Stepwise substitutions in a nanobody against a Lutimonas WG repeat-containing protein

Target, the WG repeat-containing protein from Lutimonas: MKKLFTLLLGIAVWIPTSAQLMQNVEHIGSFNEGLASIKKGDQWAFMDTKGTIVIDFRDDLVVTENENGIPVAPEFHNGRALISRLEDDIMYYGYIDTEGKEVIKTRYVNATPFHNGFAIVMLFTKEVVGQNKLLGKDVVSYEVQEFVIDPNDKAMTPLLHPRNCVPEKMKSGKKPEMTAQFLSDRMVGVRMGDQNWEIYTF

Starting nanobody, numbered sequentially along the chain: QVQLQESGGGLVQAGGSLRLSCAASGSTSNIFQIGWYRQAPGKQRELVAVIVDGRAFYADSVKGRFTISRDNAKNTVYLQMDSLRPEDTAVYYCNAIVDLGRFLSYWGQGTQVTVSS

The predicted pose of the binder on its target:
């Protein structure tokens, strides 16, 4: 692709240049918060409303769902976009800012997009419950716990029921099921069973 | 590795007070969450109070009666329990979640609190 730049000497006139051509774009997300994602191969970038790439192509952006639950494209919400990193066959989630900097580390095994200033994230913990002294091995238990966080990774509230979660539920990048969902801007419903909910405010 | 040592449990009459202590030792610089859970006979373990990012959170059943605090110099977390009720009777466990790139959960051995009517 040829870029032609015309320089006008001695005059500070804002002249529109030739339109920048982007080729081989496989998918285009909708603009949200002034940024839209674009796909090439297994990578996504973000462009501004002028078509300028402001976050270069990278392989860690998480495709988020639209209002109908259909995966569409990475999106910014509240200045945050989801990223993921596979480590030891488990997918960990974090967030970047609008400059592409990792501001919330990839440390959660499930995470929502931000909505009205908050997100729900899931922390995975390993508990050592004893040791088999004959085999010299720890006896371990694994749990998940969901939290509401702000855009700076500050916990607004823990959701109070840590629960067992075996690592096999997360193998090959599977996400453990999120039991919490926003009911309003500062209200979270937690599904405890088929007809059993708890409601948290923060 | 983190070790947790609870103390301060015992028998107390309803309306009385107790102060639980949890001394943390070992690799304590990366504590993400620390606090207290309890388990009454025949019930599931439930959160009582925790500190996350320097902020205290309480179960509704104890809000206004219990106060969690942390002495960073002593690596000790306290649970001040006032206006105790018979339904507060349980084994109280200290718990810490530590961020070492992975999150590890450590539990104390528990201390019995018994509130007589």

All structures and binding effects here were computed, and would need confirming by experiment.

Step 1 made Q33R in CDR1 and D53N in CDR2. The binder's Q33 only grazed target Q145, F147 and P158, while D53 hydrogen-bonded to the backbone of target A155. Predicted affinity decreased sharply. R33 reached target Q145 and L159, and N53 bonded to the backbone of target D153 instead, but contacts with target L160 and Y92 were lost. Accommodating the long arginine may have disturbed the wider interface, although its effect was not isolated.

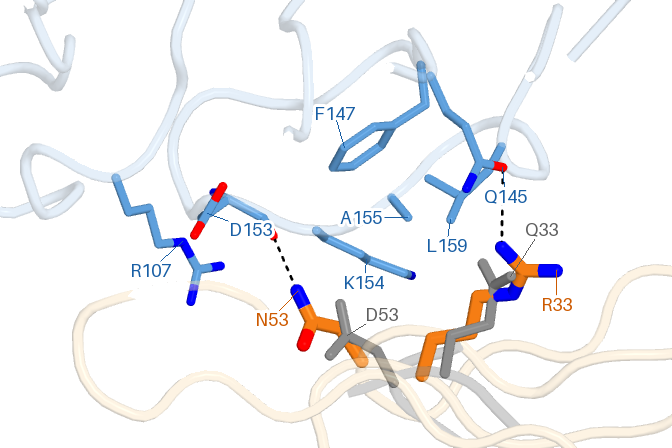
Q33R and D53N near target Q145, D153, A155 and L159, with old side chains gray, new ones orange and target residues blue. Dashes in these pictures mark polar contacts in a single prediction; the text follows the consensus of the predictions, so the two can differ.

Step 2 paired R55K in CDR2 with R102G in CDR3. R55 had bonded to the backbone of target A155, and R102 had salt bridges to target E87 and D88 and a hydrogen bond to Y92. Predicted binding was essentially unchanged, and the starting design remained the parent sequence. Neither new residue held a steady contact, while binder Q33 gained a hydrogen bond to target Q145. The arginines' polar contacts may have been worth little in competition with water.

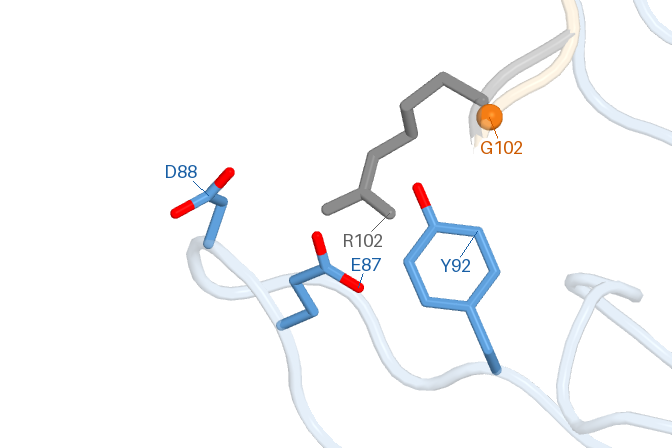
R102G beside target E87, D88 and Y92.

Step 3 introduced V50R and F57W, both in CDR2. V50 had lightly brushed target P158, and F57 lay along target M156, T157 and P158. The variant was predicted to bind far more weakly. It could not be placed reliably, so its contacts were unknown. Two larger side chains, one of them charged, may have crowded this largely nonpolar stretch.

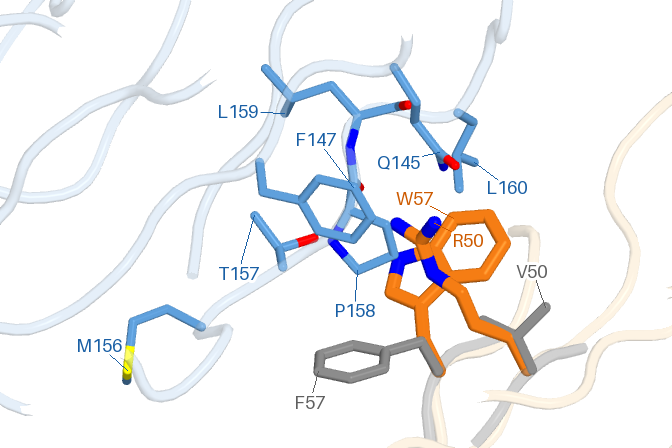
V50R and F57W laid onto the earlier design's pose, near target M156 through L160.

Step 4 tested N30S in CDR1 and S105A in CDR3. N30 had no steady partner, whereas S105 shared a backbone hydrogen bond with target K126 and rested against E127. Predicted affinity stayed about level, and the parent sequence was kept. S30 remained free, and A105 preserved both contacts, consistent with a main-chain interaction that did not need the serine hydroxyl.

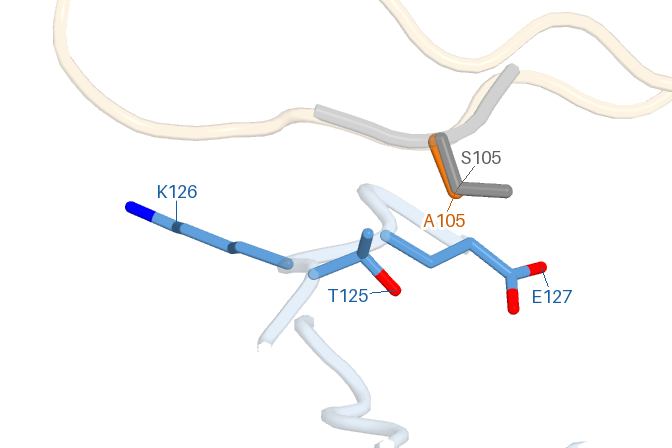
S105A beside target T125, K126 and E127.

Step 5 changed adjacent CDR3 residues with F103L and L104G. F103 had packed against target R107, L123 and T125 and bonded backbone to backbone with target K126, which binder L104 also touched. The pair was predicted to diminish binding. L103 kept only target L123, G104 scarcely reached K126, and both the backbone bond and binder D99's salt bridge to target R107 disappeared. Reduced packing and a flexible glycine probably loosened the loop.

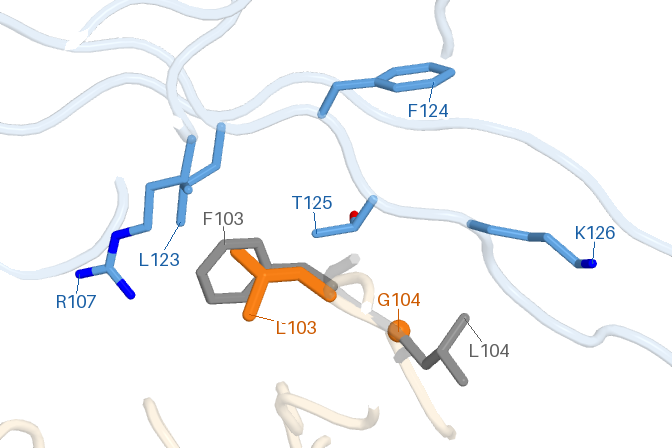
F103L and L104G near target R107, L123, T125 and K126.

Step 6 combined D99E and F103T in CDR3. D99 had formed the salt bridge to target R107, and F103 covered target R107, L123 and T125. No appreciable change in binding was predicted, so neither was carried forward. E99 maintained the bridge, and T103 retained target L123, T125 and the backbone bond to K126. In this pairing the aromatic ring seemed dispensable, perhaps because the main chain stayed in place.

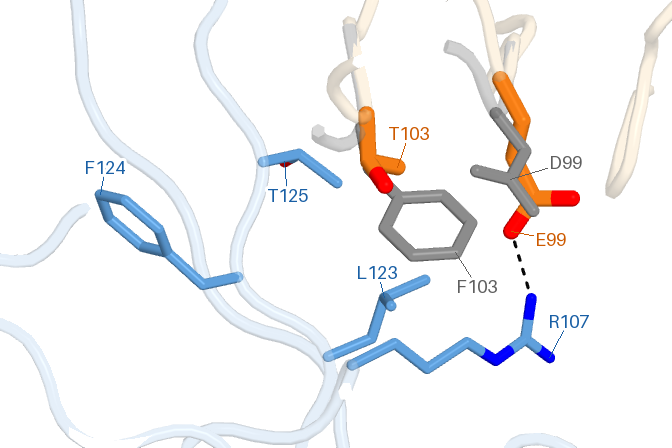
D99E and F103T near target R107, L123 and T125.

Step 7 made Q33R with D53S, replacing the glutamine at the edge of target Q145, F147 and P158 and the aspartate bonded to target A155. Much weaker binding was predicted, and no dependable pose emerged. The substitution shared with step 1 cast suspicion on arginine at 33, but binder D53 had been replaced both times as well.

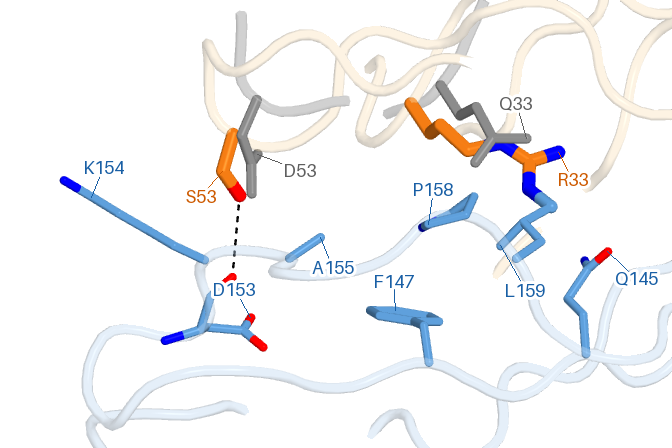
Q33R and D53S near target Q145, F147, A155 and P158.

Step 8 placed I97S and F103E in CDR3. Both original residues had leaned on target T125, with F103 also reaching target R107, L123 and the K126 backbone. Predicted affinity decreased greatly, and the binding geometry was uncertain. Glutamate might in principle pair with target R107, but making both hydrophobic side chains polar probably cost more than any such attraction returned.

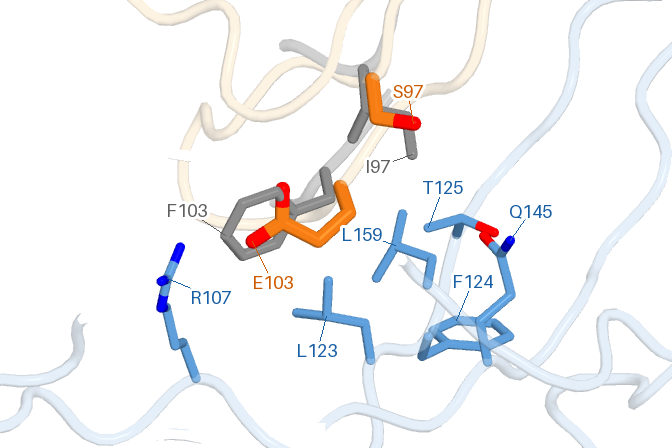
I97S and F103E near target R107, L123 and T125.

Step 9 tried I97L and F103Y at the same positions, which shared target T125. This variant was predicted to bind more weakly. L97 still touched T125, and Y103 kept the old contacts while adding a hydrogen bond to target R107. CDR3 also gained contacts with target V128, and framework L47 moved from target L160 to P158. These contacts did not readily explain the decline.

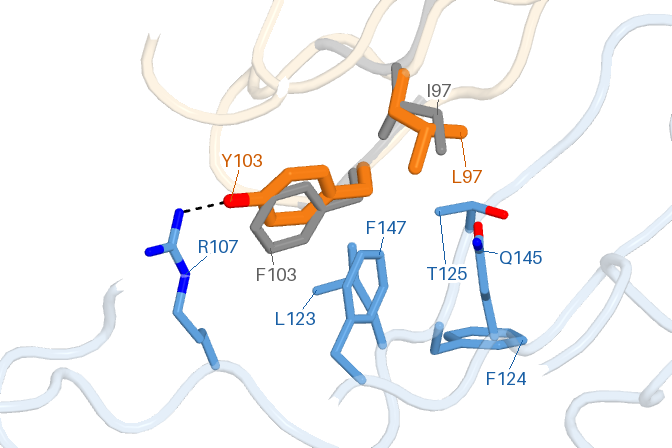
I97L and F103Y near target R107, L123, T125 and F147.

Step 10 joined F57R to S105E. F57 had covered target M156 through P158, and S105 adjoined target K126 and E127. The substitutions were predicted to diminish binding severely, with no trustworthy pose. Loss of the ring's packing and repulsion between the new glutamate and target E127 were both plausible causes.

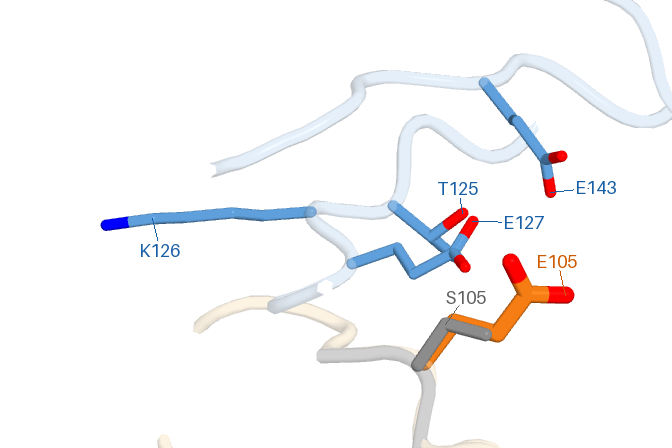
S105E laid onto the earlier design's pose, near target K126, E127 and E143.

Step 11 made I97N and F103Y, again altering the isoleucine on target T125 and the ring over target R107, L123 and T125. A large decrease in affinity was predicted. The pose shifted, bringing N97 against target L159. Y103 hydrogen-bonded to target R107 but lost T125 and the K126 backbone bond. Since this variant differed from that of step 9 only at 97, asparagine appeared less suitable there than leucine, probably because nonpolar packing helped seat CDR3.

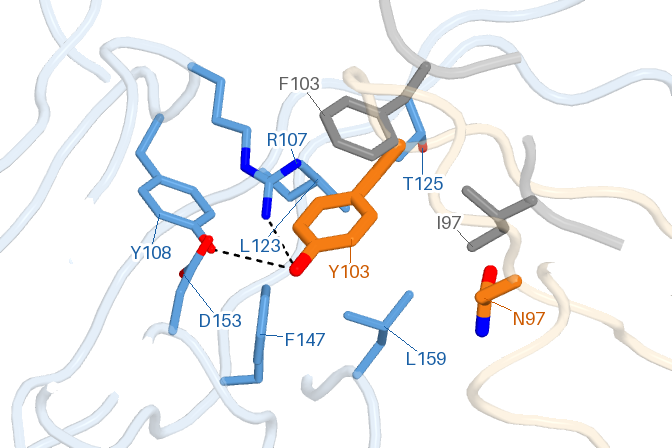
I97N and F103Y near target R107, L123, T125 and L159.

Step 12 brought N30S and F32L into CDR1. N30 lacked a lasting contact, and F32 sat against target L123 and F147. The variant was predicted to bind more tightly and became the parent sequence. L32 packed against target L159, and binder Q33 gained packing and a backbone hydrogen bond there, although binder R102 lost its bonds to target E87 and Y92. The smaller leucine may have let CDR1 settle toward L159, but neither substitution was tested alone.

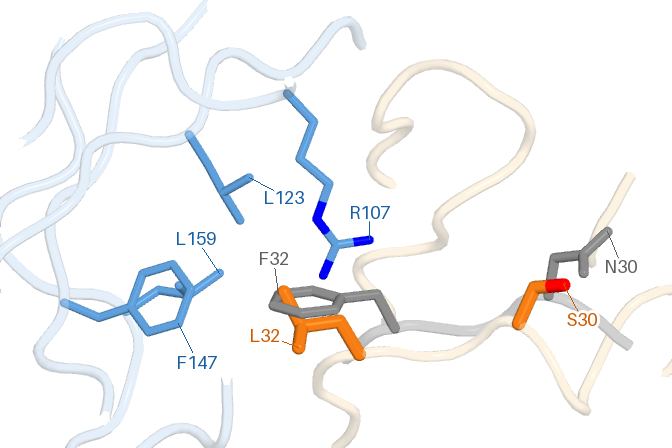
N30S and F32L with target L123, F147 and L159.

Step 13 applied F103L and L104N to the new parent sequence. F103 still contacted target R107, L123, T125 and the K126 backbone, and L104 rested on target K126. Predicted affinity decreased steeply. In a shifted pose, L103 touched only target L123, N104 hardly met K126, and binder L32 and I97 lost packing. As in step 5, changing both residues removed the backbone bond, which may have unseated CDR3.

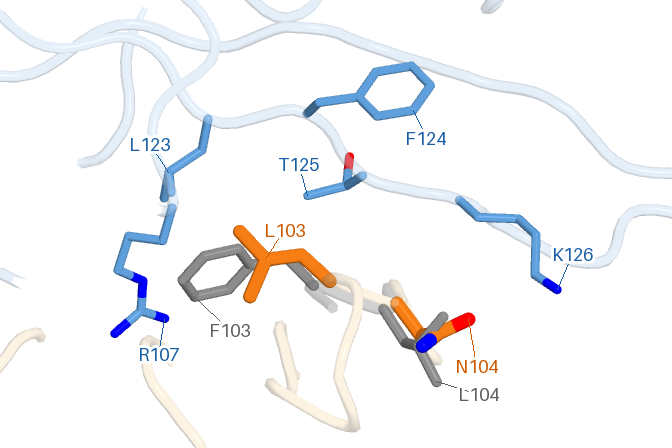
F103L and L104N near target R107, L123, T125 and K126.

Step 14 made R55K and F57L in CDR2. In this parent sequence R55 lay against target M156, and F57 spanned target M156 through P158. The pair was predicted to bind much more weakly. K55 only skimmed M156, and L57 lost it while keeping T157 and P158. Because R55K had been tolerated in step 2, loss of the broad ring was the likelier cause, though the backgrounds differed.

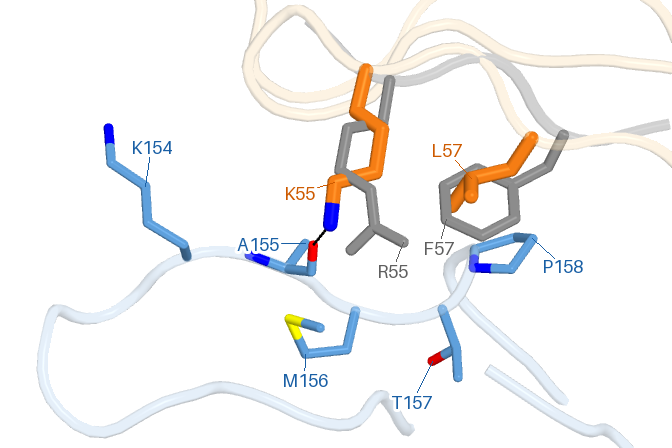
R55K and F57L beside target M156, T157 and P158.

Step 15 coupled the reversion L32F with V52E in CDR2. L32 had touched target L159, and V52 target A155. Predicted binding hardly moved, and the parent sequence stood. F32 reached target L123, F147 and L159, and E52 stayed on A155, but binder Q33 and D53 lost their hydrogen bonds to the target backbone. Added packing may have offset those losses.

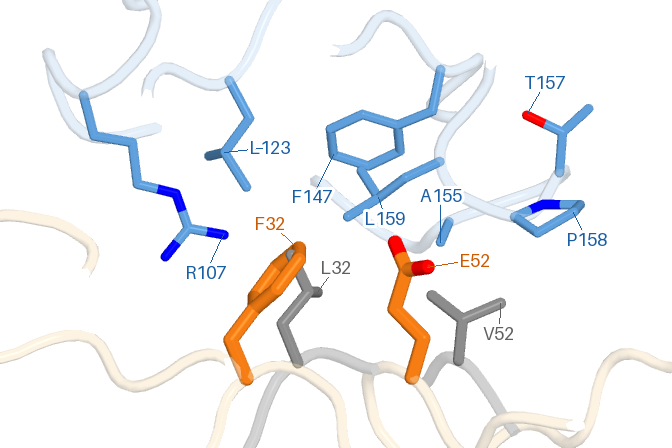
L32F and V52E near target L123, F147, A155 and L159.

Step 16 introduced F57V and S105W, replacing the ring on target M156 through P158 and the serine whose backbone bonded to target K126. Together they were predicted to diminish binding greatly. No reliable placement was found. Valine may have been too short to cover the surface, and tryptophan too bulky where the main chains met.

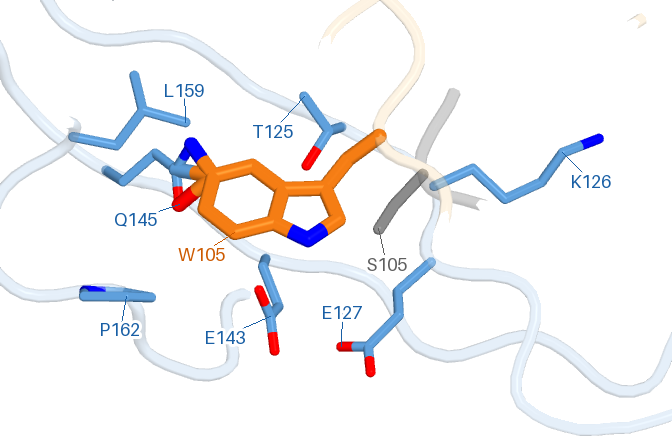
S105W laid onto the earlier design's pose, near target K126, E127, E143 and Q145.

Step 17 tested L32Y and Q33M in CDR1. Both old residues had packed against target L159, and Q33 also bonded to its backbone. Predicted affinity decreased. Y32 made only glancing contact with target R107, Y108, L123 and F147, while M33 lay against target F147 and L159. A loosely seated tyrosine and the loss of glutamine's hydrogen bond could each have contributed.

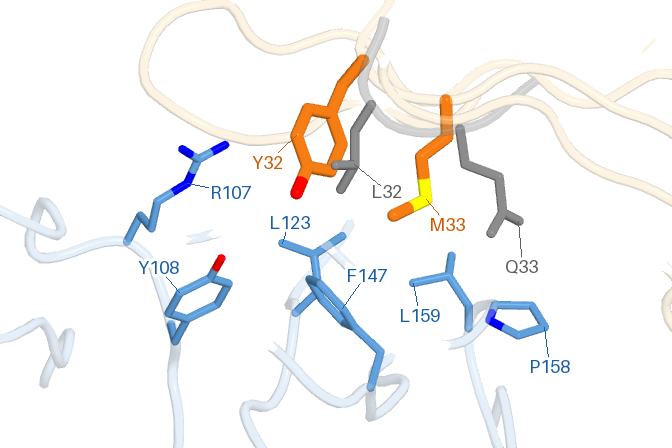
L32Y and Q33M near target Y108, L123, F147 and L159.

Step 18 combined D53N in CDR2 with L104V in CDR3. D53 had touched target A155 and bonded to its backbone, and L104 lay on target K126. The substitutions were predicted to boost binding, and both were kept. The pose shifted, with N53 retaining the A155 bond and V104 packing against target V128. Binder L32 and Q33 left target L159 for F147 and Q145 respectively, and framework Y37 gained a hydrogen bond to target E143. Asparagine can donate a hydrogen bond to a backbone carbonyl, and valine favors an extended strand, so either might have helped.

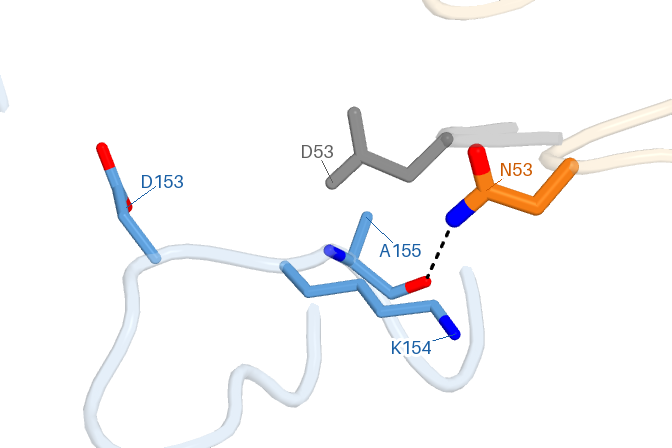
D53N beside target D153, K154 and A155.

The best design overall came from step 18. It carried N30S, F32L, D53N and L104V, had a confidently modelled interface, and was predicted to bind far more tightly than the starting nanobody.

Final sequence: QVQLQESGGGLVQAGGSLRLSCAASGSTSSILQIGWYRQAPGKQRELVAVIVNGRAFYADSVKGRFTISRDNAKNTVYLQMDSLRPEDTAVYYCNAIVDLGRFVSYWGQGTQVTVSS

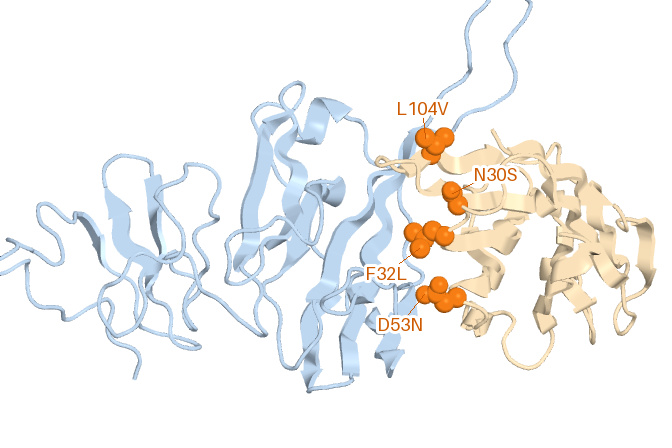
The final complex, with the target pale blue, the binder pale orange and side chains that differ from the start as orange spheres.

The predictions favored a binder whose CDR3 paired with a target strand, with the backbones of binder 103 and 105 bonded to target K126 and V128. Around that pairing they favored isoleucine at 97 on target T125, phenylalanine at 103 over target L123 and T125 (threonine was tolerated alongside D99E), an aliphatic residue at 104 and a small one at 105. Either acidic side chain at 99 could bridge to target R107. In CDR2 they favored phenylalanine at 57 against target T157 and P158, with a hydrogen bond from 53 to the target A155 backbone. In CDR1 they favored leucine or phenylalanine at 32 beside glutamine at 33. Framework Y37, R45, L47 and W107 completed the final interface, while the salt bridges of binder R102 appeared expendable.

The changes to avoid, all judged from paired substitutions, were arginine at binder 33 or 50, tyrosine at 32 with methionine at 33, polar residues at 97, the tested replacements of F57, bulky or acidic residues at 105, and changes at 103 and 104 that broke the backbone pairing.